Q: One leucine, on a target loop, is surrounded by binder side chains. What are the molecules?

A: The target is an SbsA Ig-like domain-containing protein from Eubacteriales, possibly a single domain of it, and the binder is a 91-residue minibinder. Every structure and binding outcome here is computed, not measured.

Q: So we begin with these.

Target: MKLCNDTITVFNAKLDQTLDATVYVPTVIHGVSWYGGEKSTVDANGLKAASQYTIRIPLKADAGGKSYVDPVYWRNSADVAGLYTLNEGDLMVKGAYTDMLTLPAQIKALHGVTILAVTDNRRAPNAPHWKVVGT

Starting binder: SNMTPEEIEREIERLIRGVKEKGPDYDKEEGMRSIEKLKSVVSPKIYRKFLIFFLNLVEAAANPDGKEIEENAIKMLRRLAKRAIEILRNN

Computed backbone of the complex, before any changes:
Amino acid sequence: MKLCNDTITVFNAKLDQTLDATVYVPTVIHGVSWYGGEKSTVDANGLKAASQYTIRIPLKADAGGKSYVDPVYWRNSADVAGLYTLNEGDLMVKGAYTDMLTLPAQIKALHGVTILAVTDNRRAPNAPHWKVVGT
Amino acid sequence: SNMTPEEIEREIERLIRGVKEKGPDYDKEEGMRSIEKLKSVVSPKIYRKFLIFFLNLVEAAANPDGKEIEENAIKMLRRLAKRAIEILRNN
């Protein structure tokens, strides 16, 4: 994890009580690694196109002053200002984006992903980070 | 800047109708002027939500693949209008 020069935006799912609907709260994070791409494969059902990205977020990454919290803490927080999380079902795009998203379908125009898995590598002795896999 | 609750509902429905009728030809600046009237009537937090869903609506209506986003934006604008009206009438 030597080259962490990318900027990403994570969009955390949060129930909005005024809307009675889930919205996706953005956090721009600098100094991360975004890797992967679209891959076409052939299986018994024919030609498939799939995209898988791995994002590595160093513990030191600049999240604009926001603090990471666990997904359970995020879900239970009434005020999420200054907070972000990393969770399955959250959305992520490469680049800086400051506007809330209101549906997952909106990430298609941004060439973004839905997070499938998050691995906690914060106890790694040489390079503490989060590993995020999305498609 | 002195919109009544009835004017809020009417203005939001007019915006929705205009965007649906015009699609890519909708005059976004006319819509922005209408949304900006809400700035002095609702909280900044609610105003920002009106703005976000209005912009989502305009963009989605101009996109042939944007129907799900368009329908969601309409639904949310209507909910916001109802909520704003409730707040104004209870104060």

Where do they meet?

A: The binder's third helix (Lys49 to Asn56) and fourth helix (Glu68 to Arg83) face two target stretches: Asp16 to Ala21, including that leucine, Leu19, and Met100 to Gln106.

Q: What is the predicted effect on binding of mutating the binder's Ile52 to Phe and Ile69 to Trp?

A: Strongly negative. The isoleucines lie against the target's Met100 and Gln106, respectively, while the variant has no reliable placement. Aromatic bulk may crowd the interface, though neither mutation is tested alone.

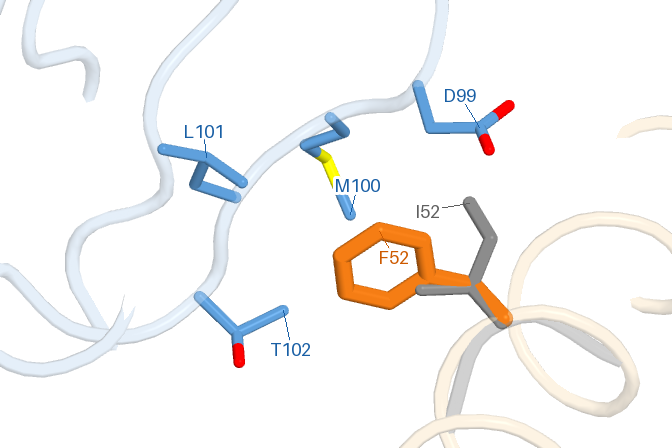
Ile52 to Phe, overlaid on the earlier pose near Asp99 to Thr102, with the old side chain gray, the new orange and target residues blue. In every panel, a dashed line is a polar contact in that particular model; some don't hold up in repeat predictions, and the text doesn't count them.

Q: Would Met76 to Leu be a predicted upgrade?

A: Yes, and it is carried forward. Methionine touches the target's Leu19 and Ala21; leucine touches Leu19 and Thr102, perhaps fitting more snugly between the loops. The binder's Lys49 and Phe53 also reach Met100, and Asn72 gains a hydrogen bond to Thr102's backbone, while Asn56 loses its bond to Thr102.

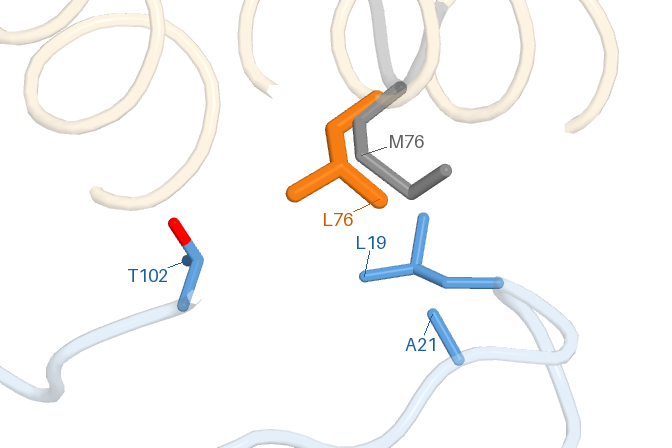
Met76 to Leu, with target Leu19, Ala21 and Thr102.

Q: Do Leu55 to Lys and Arg83 to Lys weaken or strengthen the modelled association?

A: They strengthen it, and both stay. Position 55 goes from no lasting contact to grazing the target's Asp99, while 83 still rests on Thr18. A positive charge near aspartate may help, but the credit cannot be divided.

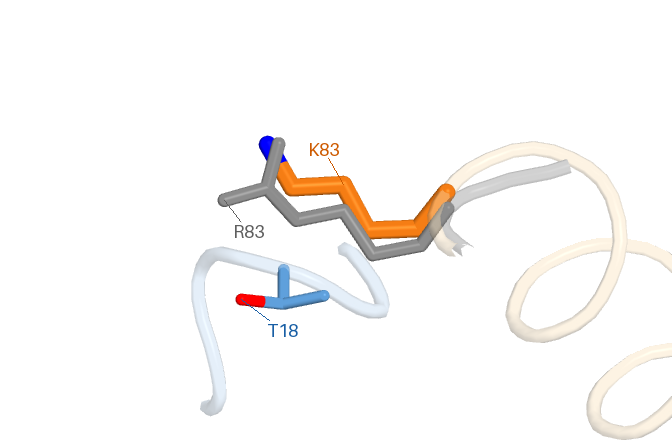
Arg83 to Lys, with target Thr18.

Q: How do Glu68 to Lys and Leu76 to Val affect predicted binding?

A: Very negatively against the best design so far. Glu68 normally meets the target's Leu103, and Leu76 spans Leu19 and Thr102, but this variant finds no convincing arrangement. Either the charge reversal or valine's shorter reach could be responsible.

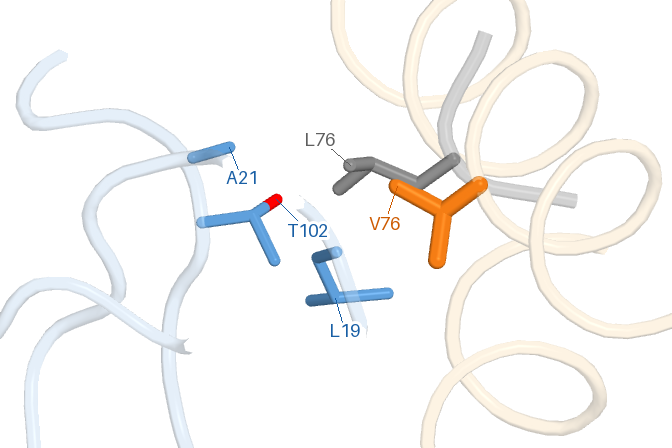
Leu76 to Val, with target Leu19, Ala21 and Thr102.

Q: Suppose Asn72 becomes His. Is that an expected upgrade?

A: More of a wash, so Asn72 stays. Histidine keeps the hydrogen bond to the target's Thr102 backbone and the Leu103 contact, but trades another Thr102 bond for packing. The binder's Lys55 gains a salt bridge to Asp99 while Leu76 loses Leu19, changes that may cancel.

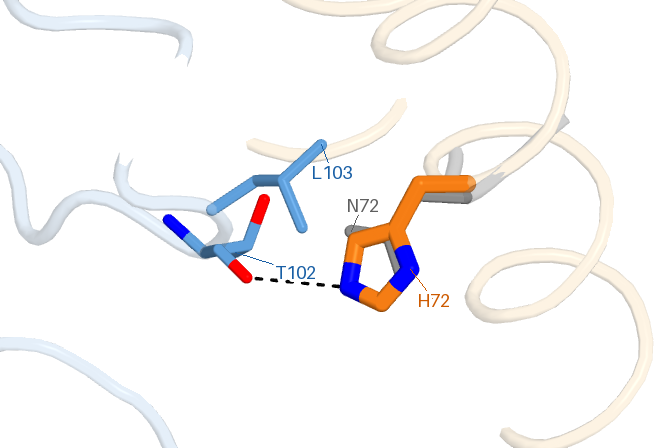
Asn72 to His, with target Thr102 and Leu103.

Q: Do Arg48 to Lys and Asn56 to Ala tighten or loosen predicted binding?

A: They loosen it. Arg48's salt bridge to the target's Asp99 disappears, and alanine cannot reproduce Asn56's hydrogen bond to Gln106, only brushing it and Thr102. The binder's Asn72 also loses a Thr102 bond. Any of these polar losses could matter.

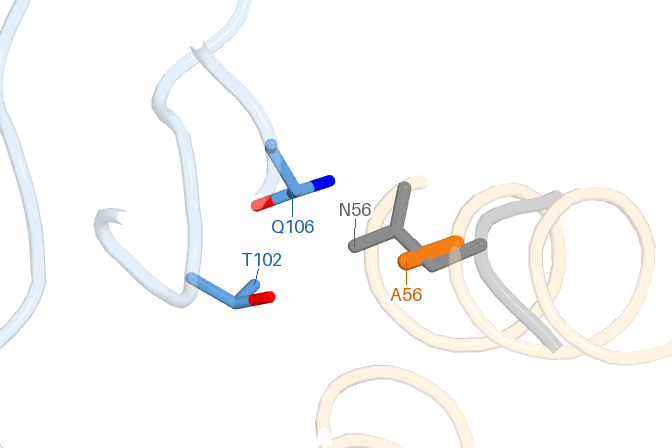
Asn56 to Ala, with target Thr102 and Gln106.

Q: What is the computed effect of Lys49 to Arg?

A: Neutral, so lysine remains. Both form a salt bridge with the target's Asp16 and touch Met100, suggesting either long, positive side chain serves. The binder's Arg79 stops packing against Leu19, without evident cost.

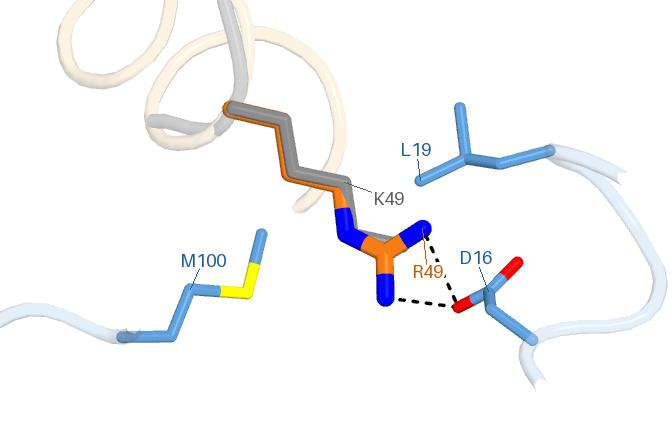
Lys49 to Arg, with target Asp16, Leu19 and Met100.

Q: Would Ile69 to Gln improve predicted binding?

A: No, it is a downgrade. Isoleucine sits against the target's Ala105 and Gln106, whereas glutamine only skims Leu103 and Gln106. Losing nonpolar packing on this target helix probably outweighs the Lys55 salt bridge to Asp99 that appears.

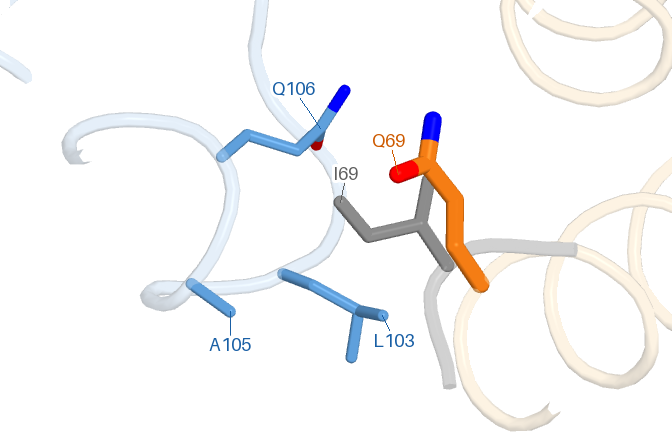
Ile69 to Gln, with target Leu103, Ala105 and Gln106.

Q: Does Phe53 to Leu weaken or strengthen the modelled association?

A: It strengthens it, giving a new best design so far. The ring contacts the target's Leu19, Met100 and Thr102; leucine only grazes Leu19 and Thr102. The binder's Lys55 pairs with Asp99, and Arg79 loses its Leu19 packing. That salt bridge also appears in variants that do not improve, so the contacts leave this gain largely unexplained.

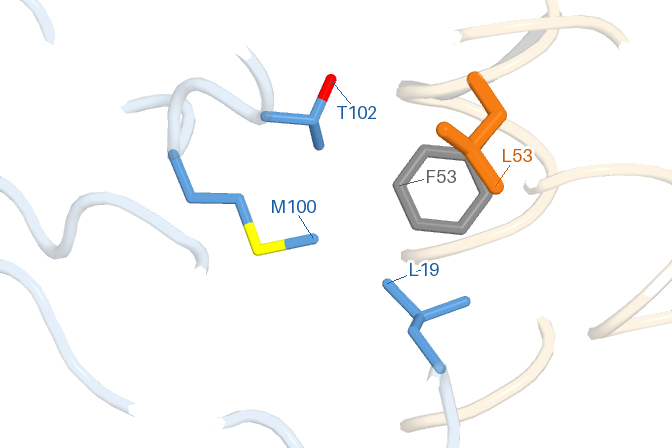
Phe53 to Leu, with target Leu19, Met100 and Thr102.

Q: What does Ile52 to Leu do to predicted binding?

A: Very little, and Ile52 stays. Both lie against the target's Asp99 and Met100, so this spot seems to accept either branching pattern.

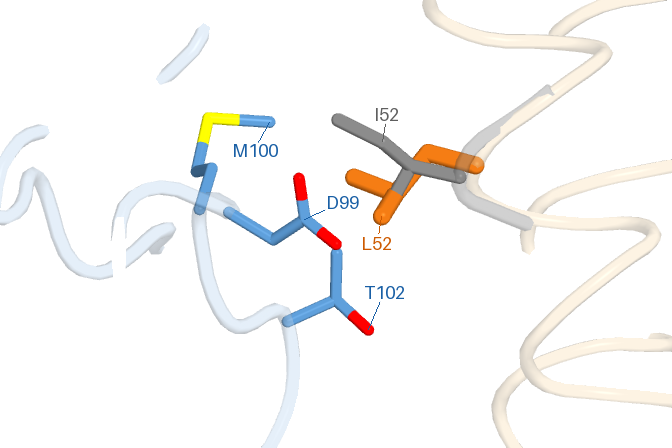
Ile52 to Leu, with target Asp99, Met100 and Thr102.

Q: Suppose we swap Glu68 to Trp and Leu76 to Phe. A predicted upgrade?

A: No, a large downgrade. Tryptophan still touches the target's Leu103, and phenylalanine adds Ala21 to Leu19 and Thr102, while the binder's Asn56 loses its hydrogen bond to Thr102. One ring or both may be too bulky.

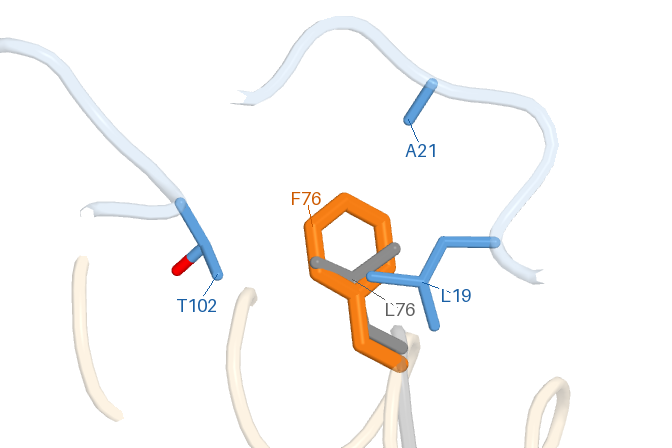
Leu76 to Phe, with target Leu19, Ala21 and Thr102.

Q: Is the computed association stronger or weaker with Asn56 to Asp and Leu76 to Glu?

A: Much weaker, with no dependable binding geometry. Asn56 ordinarily hydrogen-bonds to the target's Thr102 and Gln106, and aspartate lacks its side-chain donor. Glutamate would put charge against nonpolar Leu19. Either could be costly.

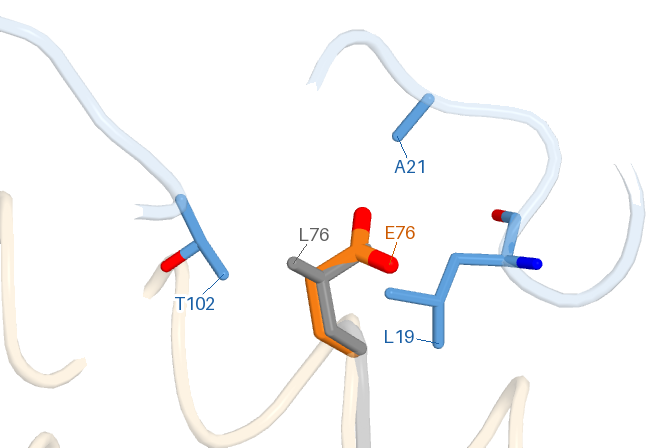
Leu76 to Glu, overlaid on the earlier pose, with target Leu19, Ala21 and Thr102.

Q: What is the predicted effect of Leu76 to Ile?

A: Strongly negative. Isoleucine touches the same target residues, Leu19 and Thr102, but the binder loses hydrogen bonds from Asn56 to Thr102 and from Arg79 to Leu19's backbone. Branching nearer the backbone may disturb how the helix seats.

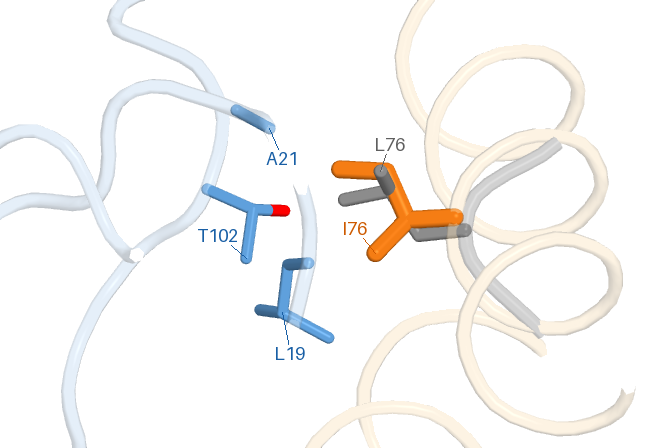
Leu76 to Ile, with target Leu19, Ala21 and Thr102.

Q: Would Lys49 to Glu with Arg79 to Trp be an expected upgrade?

A: No, a steep downgrade, with no trustworthy docking. Glutamate would likely repel the target's Asp16, Lys49's salt-bridge partner, and tryptophan is poorly suited to replace Arg79's hydrogen bonds to the Leu19 and Asp20 backbone. Their separate effects are unknown.

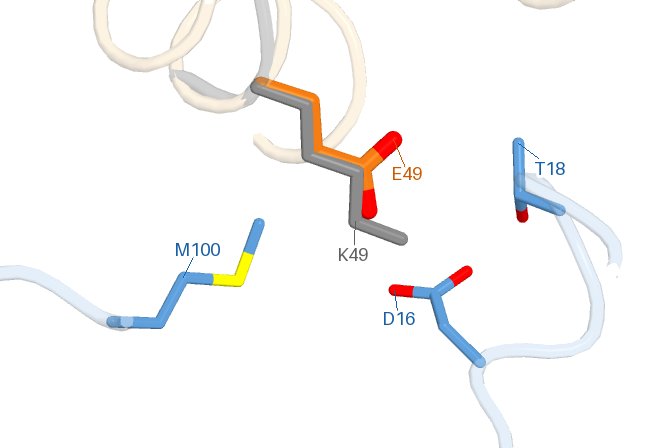
Lys49 to Glu, overlaid on the earlier pose, with target Asp16, Thr18 and Met100.

Q: Does Ile52 to Pro weaken or strengthen predicted binding?

A: It weakens it. Proline keeps the target's Met100 but loses Asp99. The binder's Lys49 gains Thr18 and Leu53 settles against Leu19, but Leu76 leaves Leu19 and Glu59 approaches the like-charged Asp99. Proline may distort the helix and shift its neighbours.

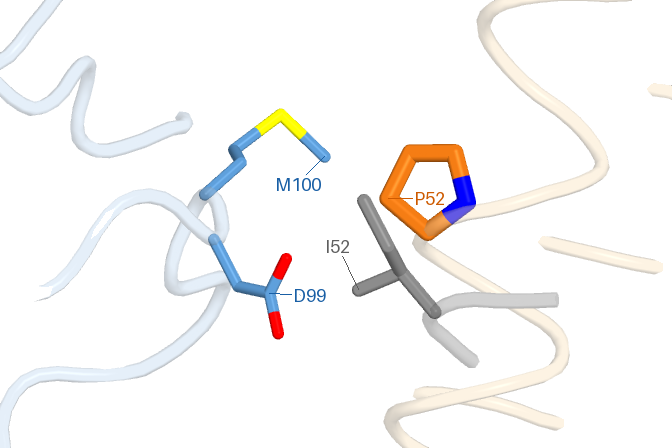
Ile52 to Pro, with target Asp99 and Met100.

Q: And the modelled effect of Leu76 to His?

A: Negative. Histidine retains the target's Leu19 and Thr102, while the binder's Asn56 loses its Thr102 hydrogen bond. A flat, polar ring probably suits this spot less well than leucine.

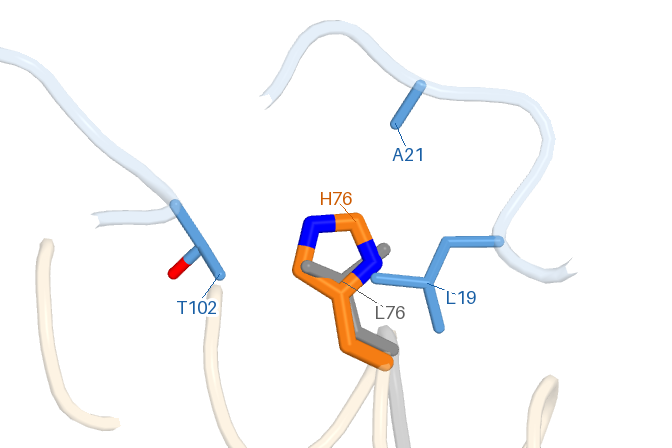
Leu76 to His, with target Leu19, Ala21 and Thr102.

Q: Which design is best overall?

A: The one combining Phe53 to Leu, Leu55 to Lys, Met76 to Leu and Arg83 to Lys. It is predicted to bind far better than the start, with a confidently modelled interface.

Final binder: SNMTPEEIEREIERLIRGVKEKGPDYDKEEGMRSIEKLKSVVSPKIYRKFLILFKNLVEAAANPDGKEIEENAIKLLRRLAKKAIEILRNN

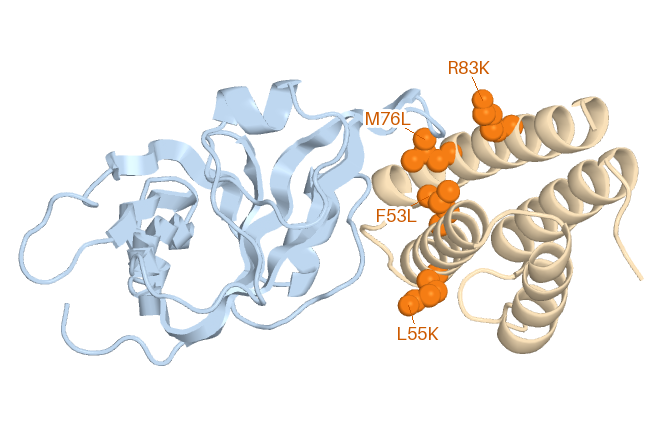
The final complex, with the target pale blue, the binder pale orange and side chains differing from the start as orange spheres.

Q: What does this target want from a binder?

A: The predictions favor leucine at binder position 76, between the target's Leu19 and Thr102; methionine, isoleucine and histidine all fare worse. Around it they favor aliphatic side chains: Ile or Leu at 52 against Met100, Leu over Phe at 53, and Ile69 against Ala105 and Gln106. Leu80, never varied, also covers Leu19.

The favored polar arrangement has Lys or Arg at 49 facing Asp16, Lys55 facing Asp99, Asn56 bonding to Thr102 and Gln106, Asn or His at 72 beside Thr102, and Arg79 holding the Leu19 and Asp20 backbone. Evidence for 55, 56 and 79 comes only from paired mutations.

The predictions argue against proline at 52 and glutamine at 69 and, less certainly because those mutations come in pairs, against added aromatic bulk or negative charge facing Asp16 or Leu19.